Reading a nanobody interface on an amino-acid N-acetyltransferase

The starting design is a 114-residue nanobody set against an amino-acid N-acetyltransferase from Methanohalophilus, or possibly one domain of it. All structures and changes in binding here are computed, and none is confirmed by measurement. Residues are numbered sequentially along each chain, without an antibody scheme.

Target: MHLTQDITICQAAPDDRATIDSLLSTYFLDGEDLDTGDFLLARVDDKIVGTVAFVRDNIEELHSVAVHPSFRKKGIGALLVSSALDLSLSSAVYARTTATSFFRKSGFIEVILPSREELWDDCAYCEYLENCSQHVMVWRRE

Starting nanobody: QVQLQESGGGLVQAGGSLRLSCAASGSISNIRTYGWYRQAPGKQREFVAISTRRVEFYAGSVKGRFTISRDNAKNTVYLQMNSLEPEDTAVYYCNVAQSNRQYWGQGTQVTVSA

Folding the sequences together gives this model.
């Protein structure tokens, strides 16, 4: 039997937090400082199979993209990113990531910013600021 | 080239409900995103709710109480506001995103009295 897999995207509810944390931990990601309501979820047959956070502090930023290992290579990550970008009202959306190839395929480009701490409070207090392994990437609306 | 007209604001008691509407007109092609934002006196404008083609997304302070909906045939977005609180008092602005452009309404006042 061929099951038509409908991937639905929705905003996370409070009850989803444990599943979000489990998905993030699979990739050694930490969402502790992110509100559950900032997450979008991808669902297949009521199973949460992926997540991304969309944050609107000083700038619009994507965080913490994670897809359930059994559901990878099905376009779920790209759908999560494109769905989050649809929420943007800015000409630019940022990501700080070590997964540069994934974000590049989603249309982000790497940029060098002179002072990350002026844009991000967590960078302002990060002990690794001068040697941070995360890249700043930006998606710009054409 | 797109004009937005909000309506439905007013004075309401705490616990009450209002429904805001925002109709888009002018050079309409294919609206990507409708949004509602609000600004209280002396505060920055904050997002309230956004409706894309795939997702409705809410600020935490309104989730469960407010509902965004759209009527694509009428190029109109709605915000149903239930269980209103005095802290919801603000000017509410409609936003429409089409192509690379955003358009803003002039706002409608919502005042929630104790």

The nanobody's CDR2 lies across helices and strands of the target. Its Ile50 rests on target Leu87, Thr52 on Asp86 and Val55 on Ile9, while Phe57 meets Gln11, Asp38, Leu40 and Leu87. Binder Arg54 lies against target Leu79, hydrogen bonds to Ser82 and Ser83, and forms a salt bridge with Asp86. From CDR3, Asn100 and Gln102 hydrogen bond to the backbone of target Glu142 and Leu89, respectively. CDR1 and the framework add further contacts. This design is our first reference, the best so far against which each variant is judged. Mutations are always in the binder.

We begin with Arg32 to Asp and Asn100 to Gly. Predicted affinity is about unchanged. Removing Arg32 takes a positive charge away from target Arg141, but the aspartate finds no lasting partner. Gly100 gives up the contacts with target Glu142, and binder Gln102 loses its hydrogen bond. Relief of repulsion may offset these losses, or none may matter much.

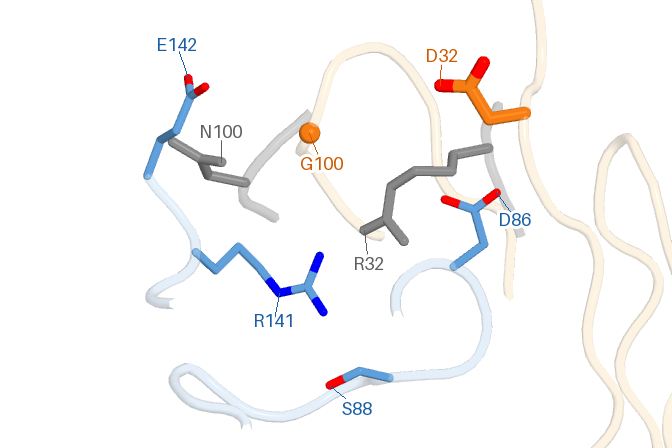
Arg32 to Asp and Asn100 to Gly near target Asp86, Ser88, Arg141 and Glu142, with old side chains gray, new ones orange and target residues blue. Dashes in these pictures mark polar contacts in a single prediction; the description keeps to bonds found in a majority of the models.

The next variant combines Thr52 to Asn with Phe57 to Ser. Predicted affinity falls sharply, and the nanobody cannot be placed with confidence. Serine is too small and polar to replace a ring lying against target Leu40 and Leu87. That is a plausible cause, though the change beside target Asp86 may contribute.

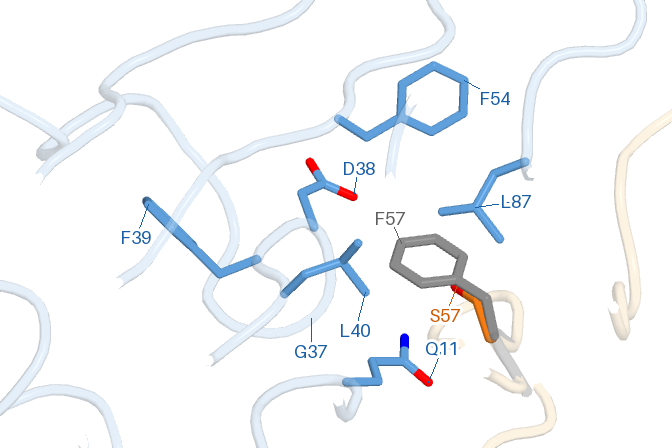
Phe57 to Ser, overlaid on the reference pose, among target Gln11, Asp38, Leu40 and Leu87.

Phe57 to Ile with Gln102 to His is strongly disfavored by the calculation. No reliable pose emerges. Isoleucine is still hydrophobic, but its branched shape probably cannot cover the same surface as a flat ring. Histidine may also disturb the hydrogen bond to target Leu89.

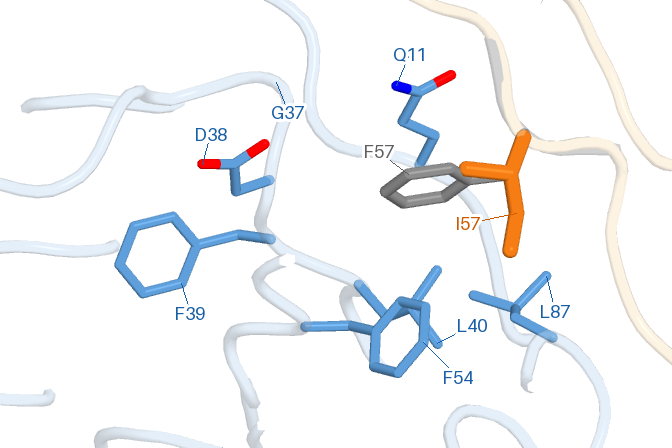
Phe57 to Ile, superimposed on the reference pose, with target Gln11, Asp38, Leu40 and Leu87.

With Arg54 to Lys and Tyr58 to Lys, predicted affinity is much lower and the binding mode uncertain. Lysine keeps the charge at 54 but lacks the guanidinium group, which can donate several hydrogen bonds around target Ser82, Ser83 and Asp86. Tyr58 bonds to target Gln11 through backbone, which lysine could in principle preserve. Either mutation may be responsible.

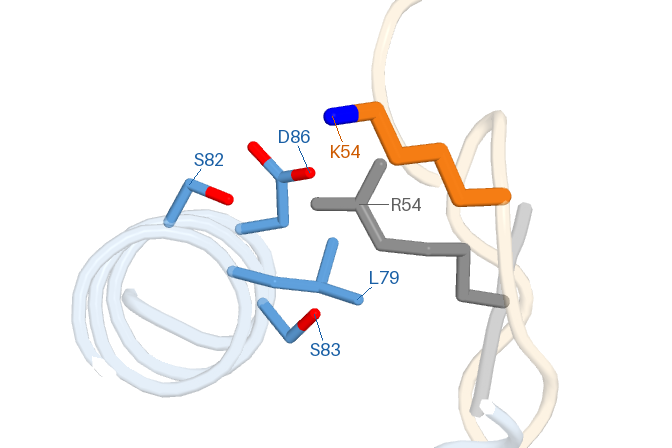
Arg54 to Lys beside target Leu79, Ser82, Ser83 and Asp86.

Arg54 to Gly together with Glu56 to Asp is predicted to weaken binding greatly. Again there is no dependable pose. Glycine removes the whole side chain that reaches target Leu79 and Asp86, and makes the loop more flexible. Binder Glu56 only grazes target Gln11, so position 54 is the likelier cause.

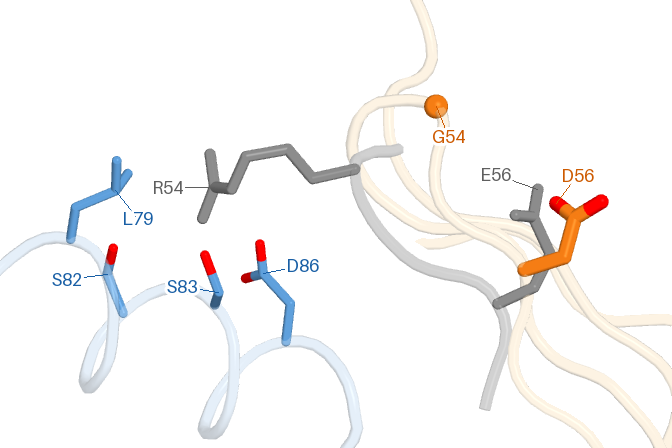
Arg54 to Gly and Glu56 to Asp, with target Leu79, Ser82, Ser83 and Asp86.

Now take Arg54 to Leu and Phe57 to Ile. Predicted affinity drops steeply, leaving no trustworthy model of the complex. Both new side chains are hydrophobic, but leucine cannot make arginine's polar bonds and isoleucine lacks the ring. Simply offering nonpolar surface appears insufficient.

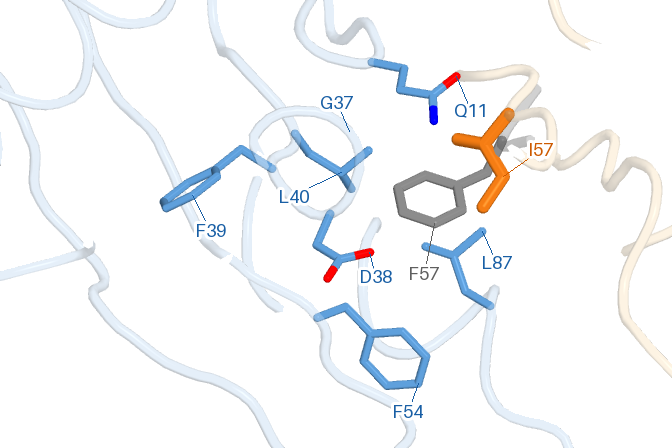
Phe57 to Ile facing target Gln11, Asp38, Leu40 and Leu87.

For Ile50 to Thr with Phe57 to Leu, predicted affinity is lower. Thr50 stays on target Leu87 and adds a hydrogen bond to target Arg56, while binder Arg32 gains contacts with Ser88 and Arg141. Leu57 still reaches target Gln11 and Leu87 but no longer Asp38 or Leu40. The new contacts apparently fail to repay the lost packing.

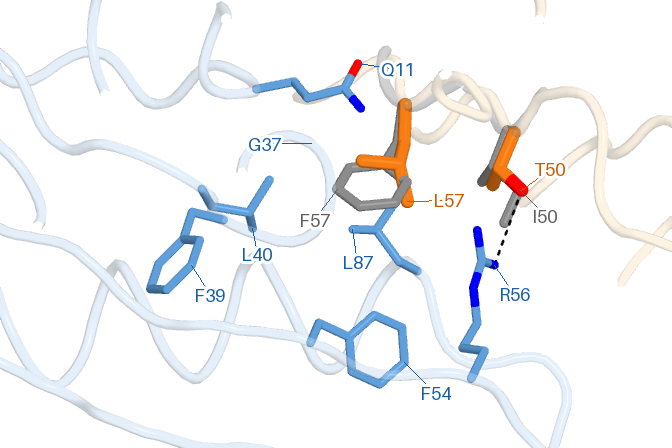
Phe57 to Leu and Ile50 to Thr near target Gln11, Leu40, Arg56 and Leu87.

Arg32 to Thr paired with Tyr58 to Phe leaves predicted affinity essentially level. Thr32 makes no persistent contact, and Phe58 retains the backbone hydrogen bond to target Gln11. The tyrosine hydroxyl seems dispensable, and once more removing the charge near target Arg141 comes with no net gain.

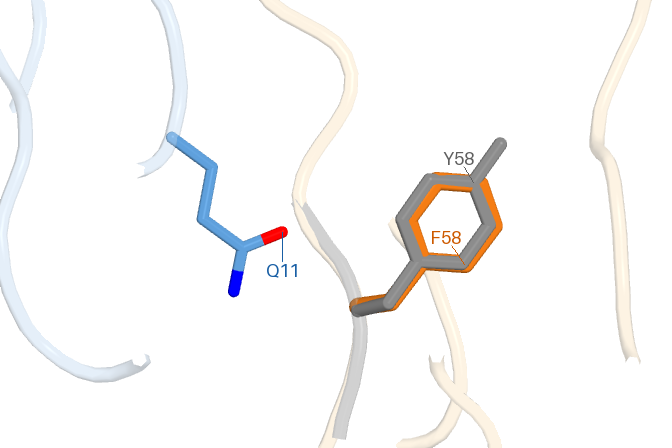
Tyr58 to Phe next to target Gln11.

Arg32 to Val with Arg54 to His is disfavored by the calculation. Val32 just brushes target Asp86. His54 lies against target Ile9 and Leu79 but makes neither the serine hydrogen bonds nor the salt bridge. Since other replacements of Arg32 are tolerated, the shorter, mostly neutral histidine is the more probable cause.

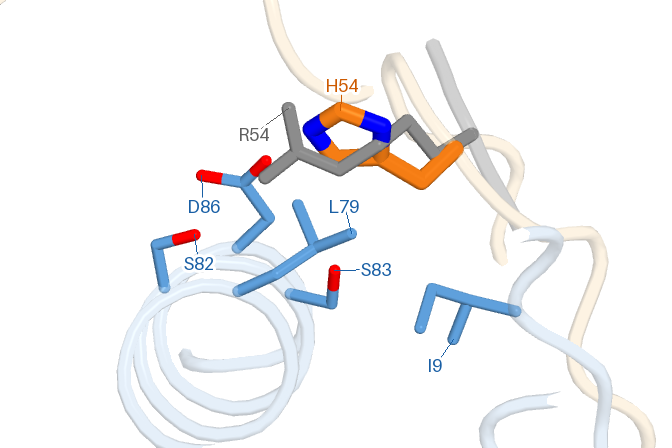
Arg54 to His among target Ile9, Leu79, Ser82, Ser83 and Asp86.

When Tyr58 to Gly accompanies Asn95 to Ser, predicted affinity falls a long way. The model settles on no clear pose. Asn95 has only marginal contact with target Leu89. Glycine at 58 may loosen the backbone that bonds to target Gln11, although either mutation could also affect the nanobody's own fold.

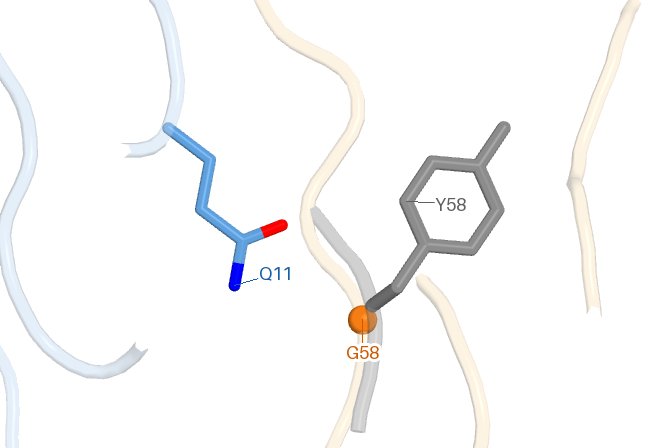
Tyr58 to Gly alongside target Gln11.

Ile50 to Thr returns with Tyr58 to Leu, and predicted affinity hardly moves. Thr50 keeps its contact with target Leu87, this time without bonding to Arg56, and Leu58 keeps the backbone bond to Gln11. Position 58 thus seems not to need a ring. Tolerance of Thr50 here also points to Leu57 as the liability in the earlier pairing.

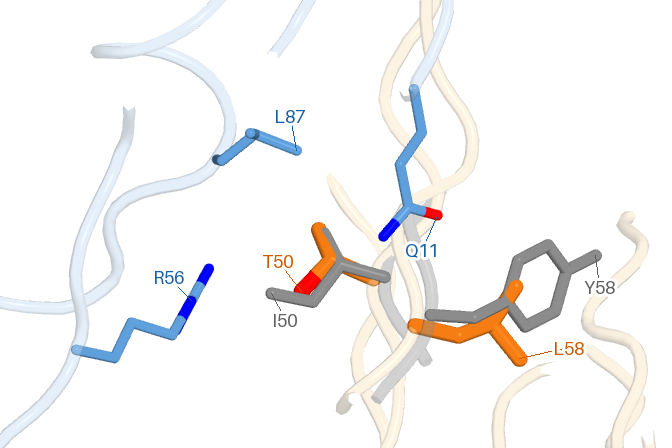
Ile50 to Thr and Tyr58 to Leu with target Gln11, Arg56 and Leu87.

In CDR3, Ser99 to Gly with Asn100 to Ser is predicted to strengthen binding. Position 99 has no steady target contact before or after. Ser100 loses the hydrogen bond to target Glu142 and only lightly touches that residue and Arg141. The contacts do not explain the gain, though smaller residues might let the loop settle more easily. Both mutations are carried forward into a new reference.

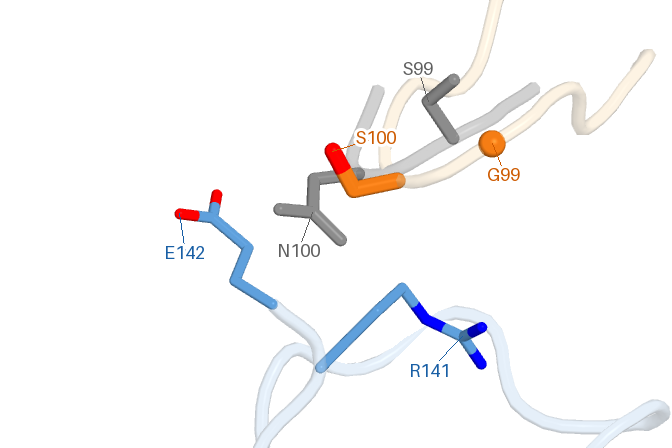
Asn100 to Ser and Ser99 to Gly near target Arg141 and Glu142.

On this background, Val55 to Ile with Tyr58 to Asp makes predicted affinity far lower. No convincing pose is found. An extra carbon at 55 could crowd target Ile9, while aspartate puts a short, charged side chain where larger, uncharged ones are tolerated. The two effects cannot be separated.

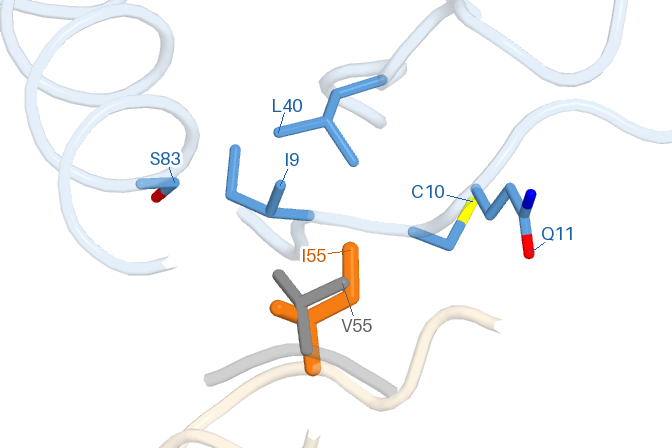
Val55 to Ile, laid over the reference pose, near target Ile9, Gln11, Leu40 and Ser83.

Glu56 to Asp with Tyr58 to Pro is heavily disfavored by the calculation, and the nanobody's position is left unresolved. Proline restricts the backbone and has no amide hydrogen, so it may well disrupt the bond to target Gln11. Asp56 has now appeared in two poorly rated variants, however, and cannot be assumed harmless.

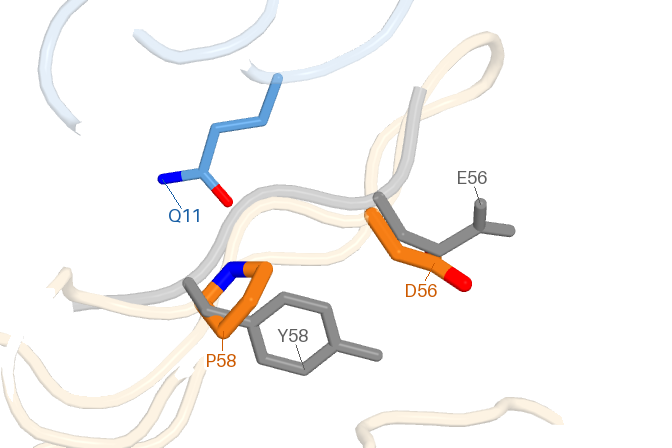
Tyr58 to Pro and Glu56 to Asp by target Gln11.

With Ser29 to Asp and Gln102 to Asn, predicted affinity rises. Neither residue at 29 makes sustained contact with the target. Asn102 preserves the hydrogen bond to the backbone of target Leu89 but no longer packs against that residue. A shorter amide may pay less entropy to hold the bond, but the contacts alone do not account for the improvement. Both mutations are kept.

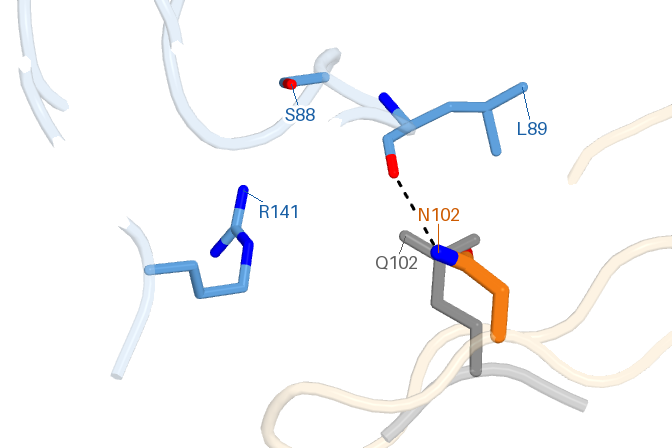
Gln102 to Asn beside target Ser88, Leu89 and Arg141.

The best design overall carries Ser29 to Asp, Ser99 to Gly, Asn100 to Ser and Gln102 to Asn. Its predicted affinity is far higher than that of the starting design, and its interface is modelled with confidence.

Final nanobody: QVQLQESGGGLVQAGGSLRLSCAASGSIDNIRTYGWYRQAPGKQREFVAISTRRVEFYAGSVKGRFTISRDNAKNTVYLQMNSLEPEDTAVYYCNVAQGSRNYWGQGTQVTVSA

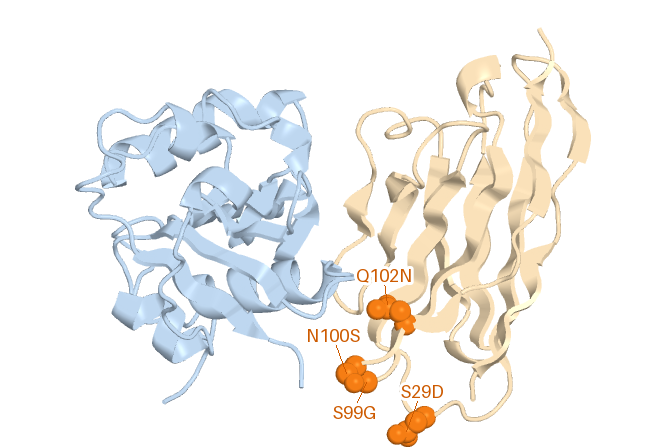
The whole final complex, with the target pale blue, the binder pale orange and side chains that differ from the start as orange spheres.

For this target, the predictions favor leaving CDR2 as it is. Binder position 57 suits a broad aromatic ring spanning target Gln11, Asp38, Leu40 and Leu87, flanked by Ile50 (or threonine) on Leu87, Thr52 on Asp86 and Val55 on Ile9. Arginine is preferred at 54, although the final model retains only its packing on target Leu79, so the salt bridge may not be the reason. Position 58 bonds to target Gln11 through backbone and accepts tyrosine, phenylalanine or leucine.

At the other side of the site, framework Tyr37 and Trp104 cover target Leu89. Here the predictions favor a short amide at binder position 102 and the small Gly99 and Ser100 pair, with the serine against target Arg141. Position 32 appears permissive. The calculations argue against smaller side chains at 57, replacing Arg54, and glycine, proline or charged residues at 58. Because every variant changes two residues, each of these preferences is an inference from pairs.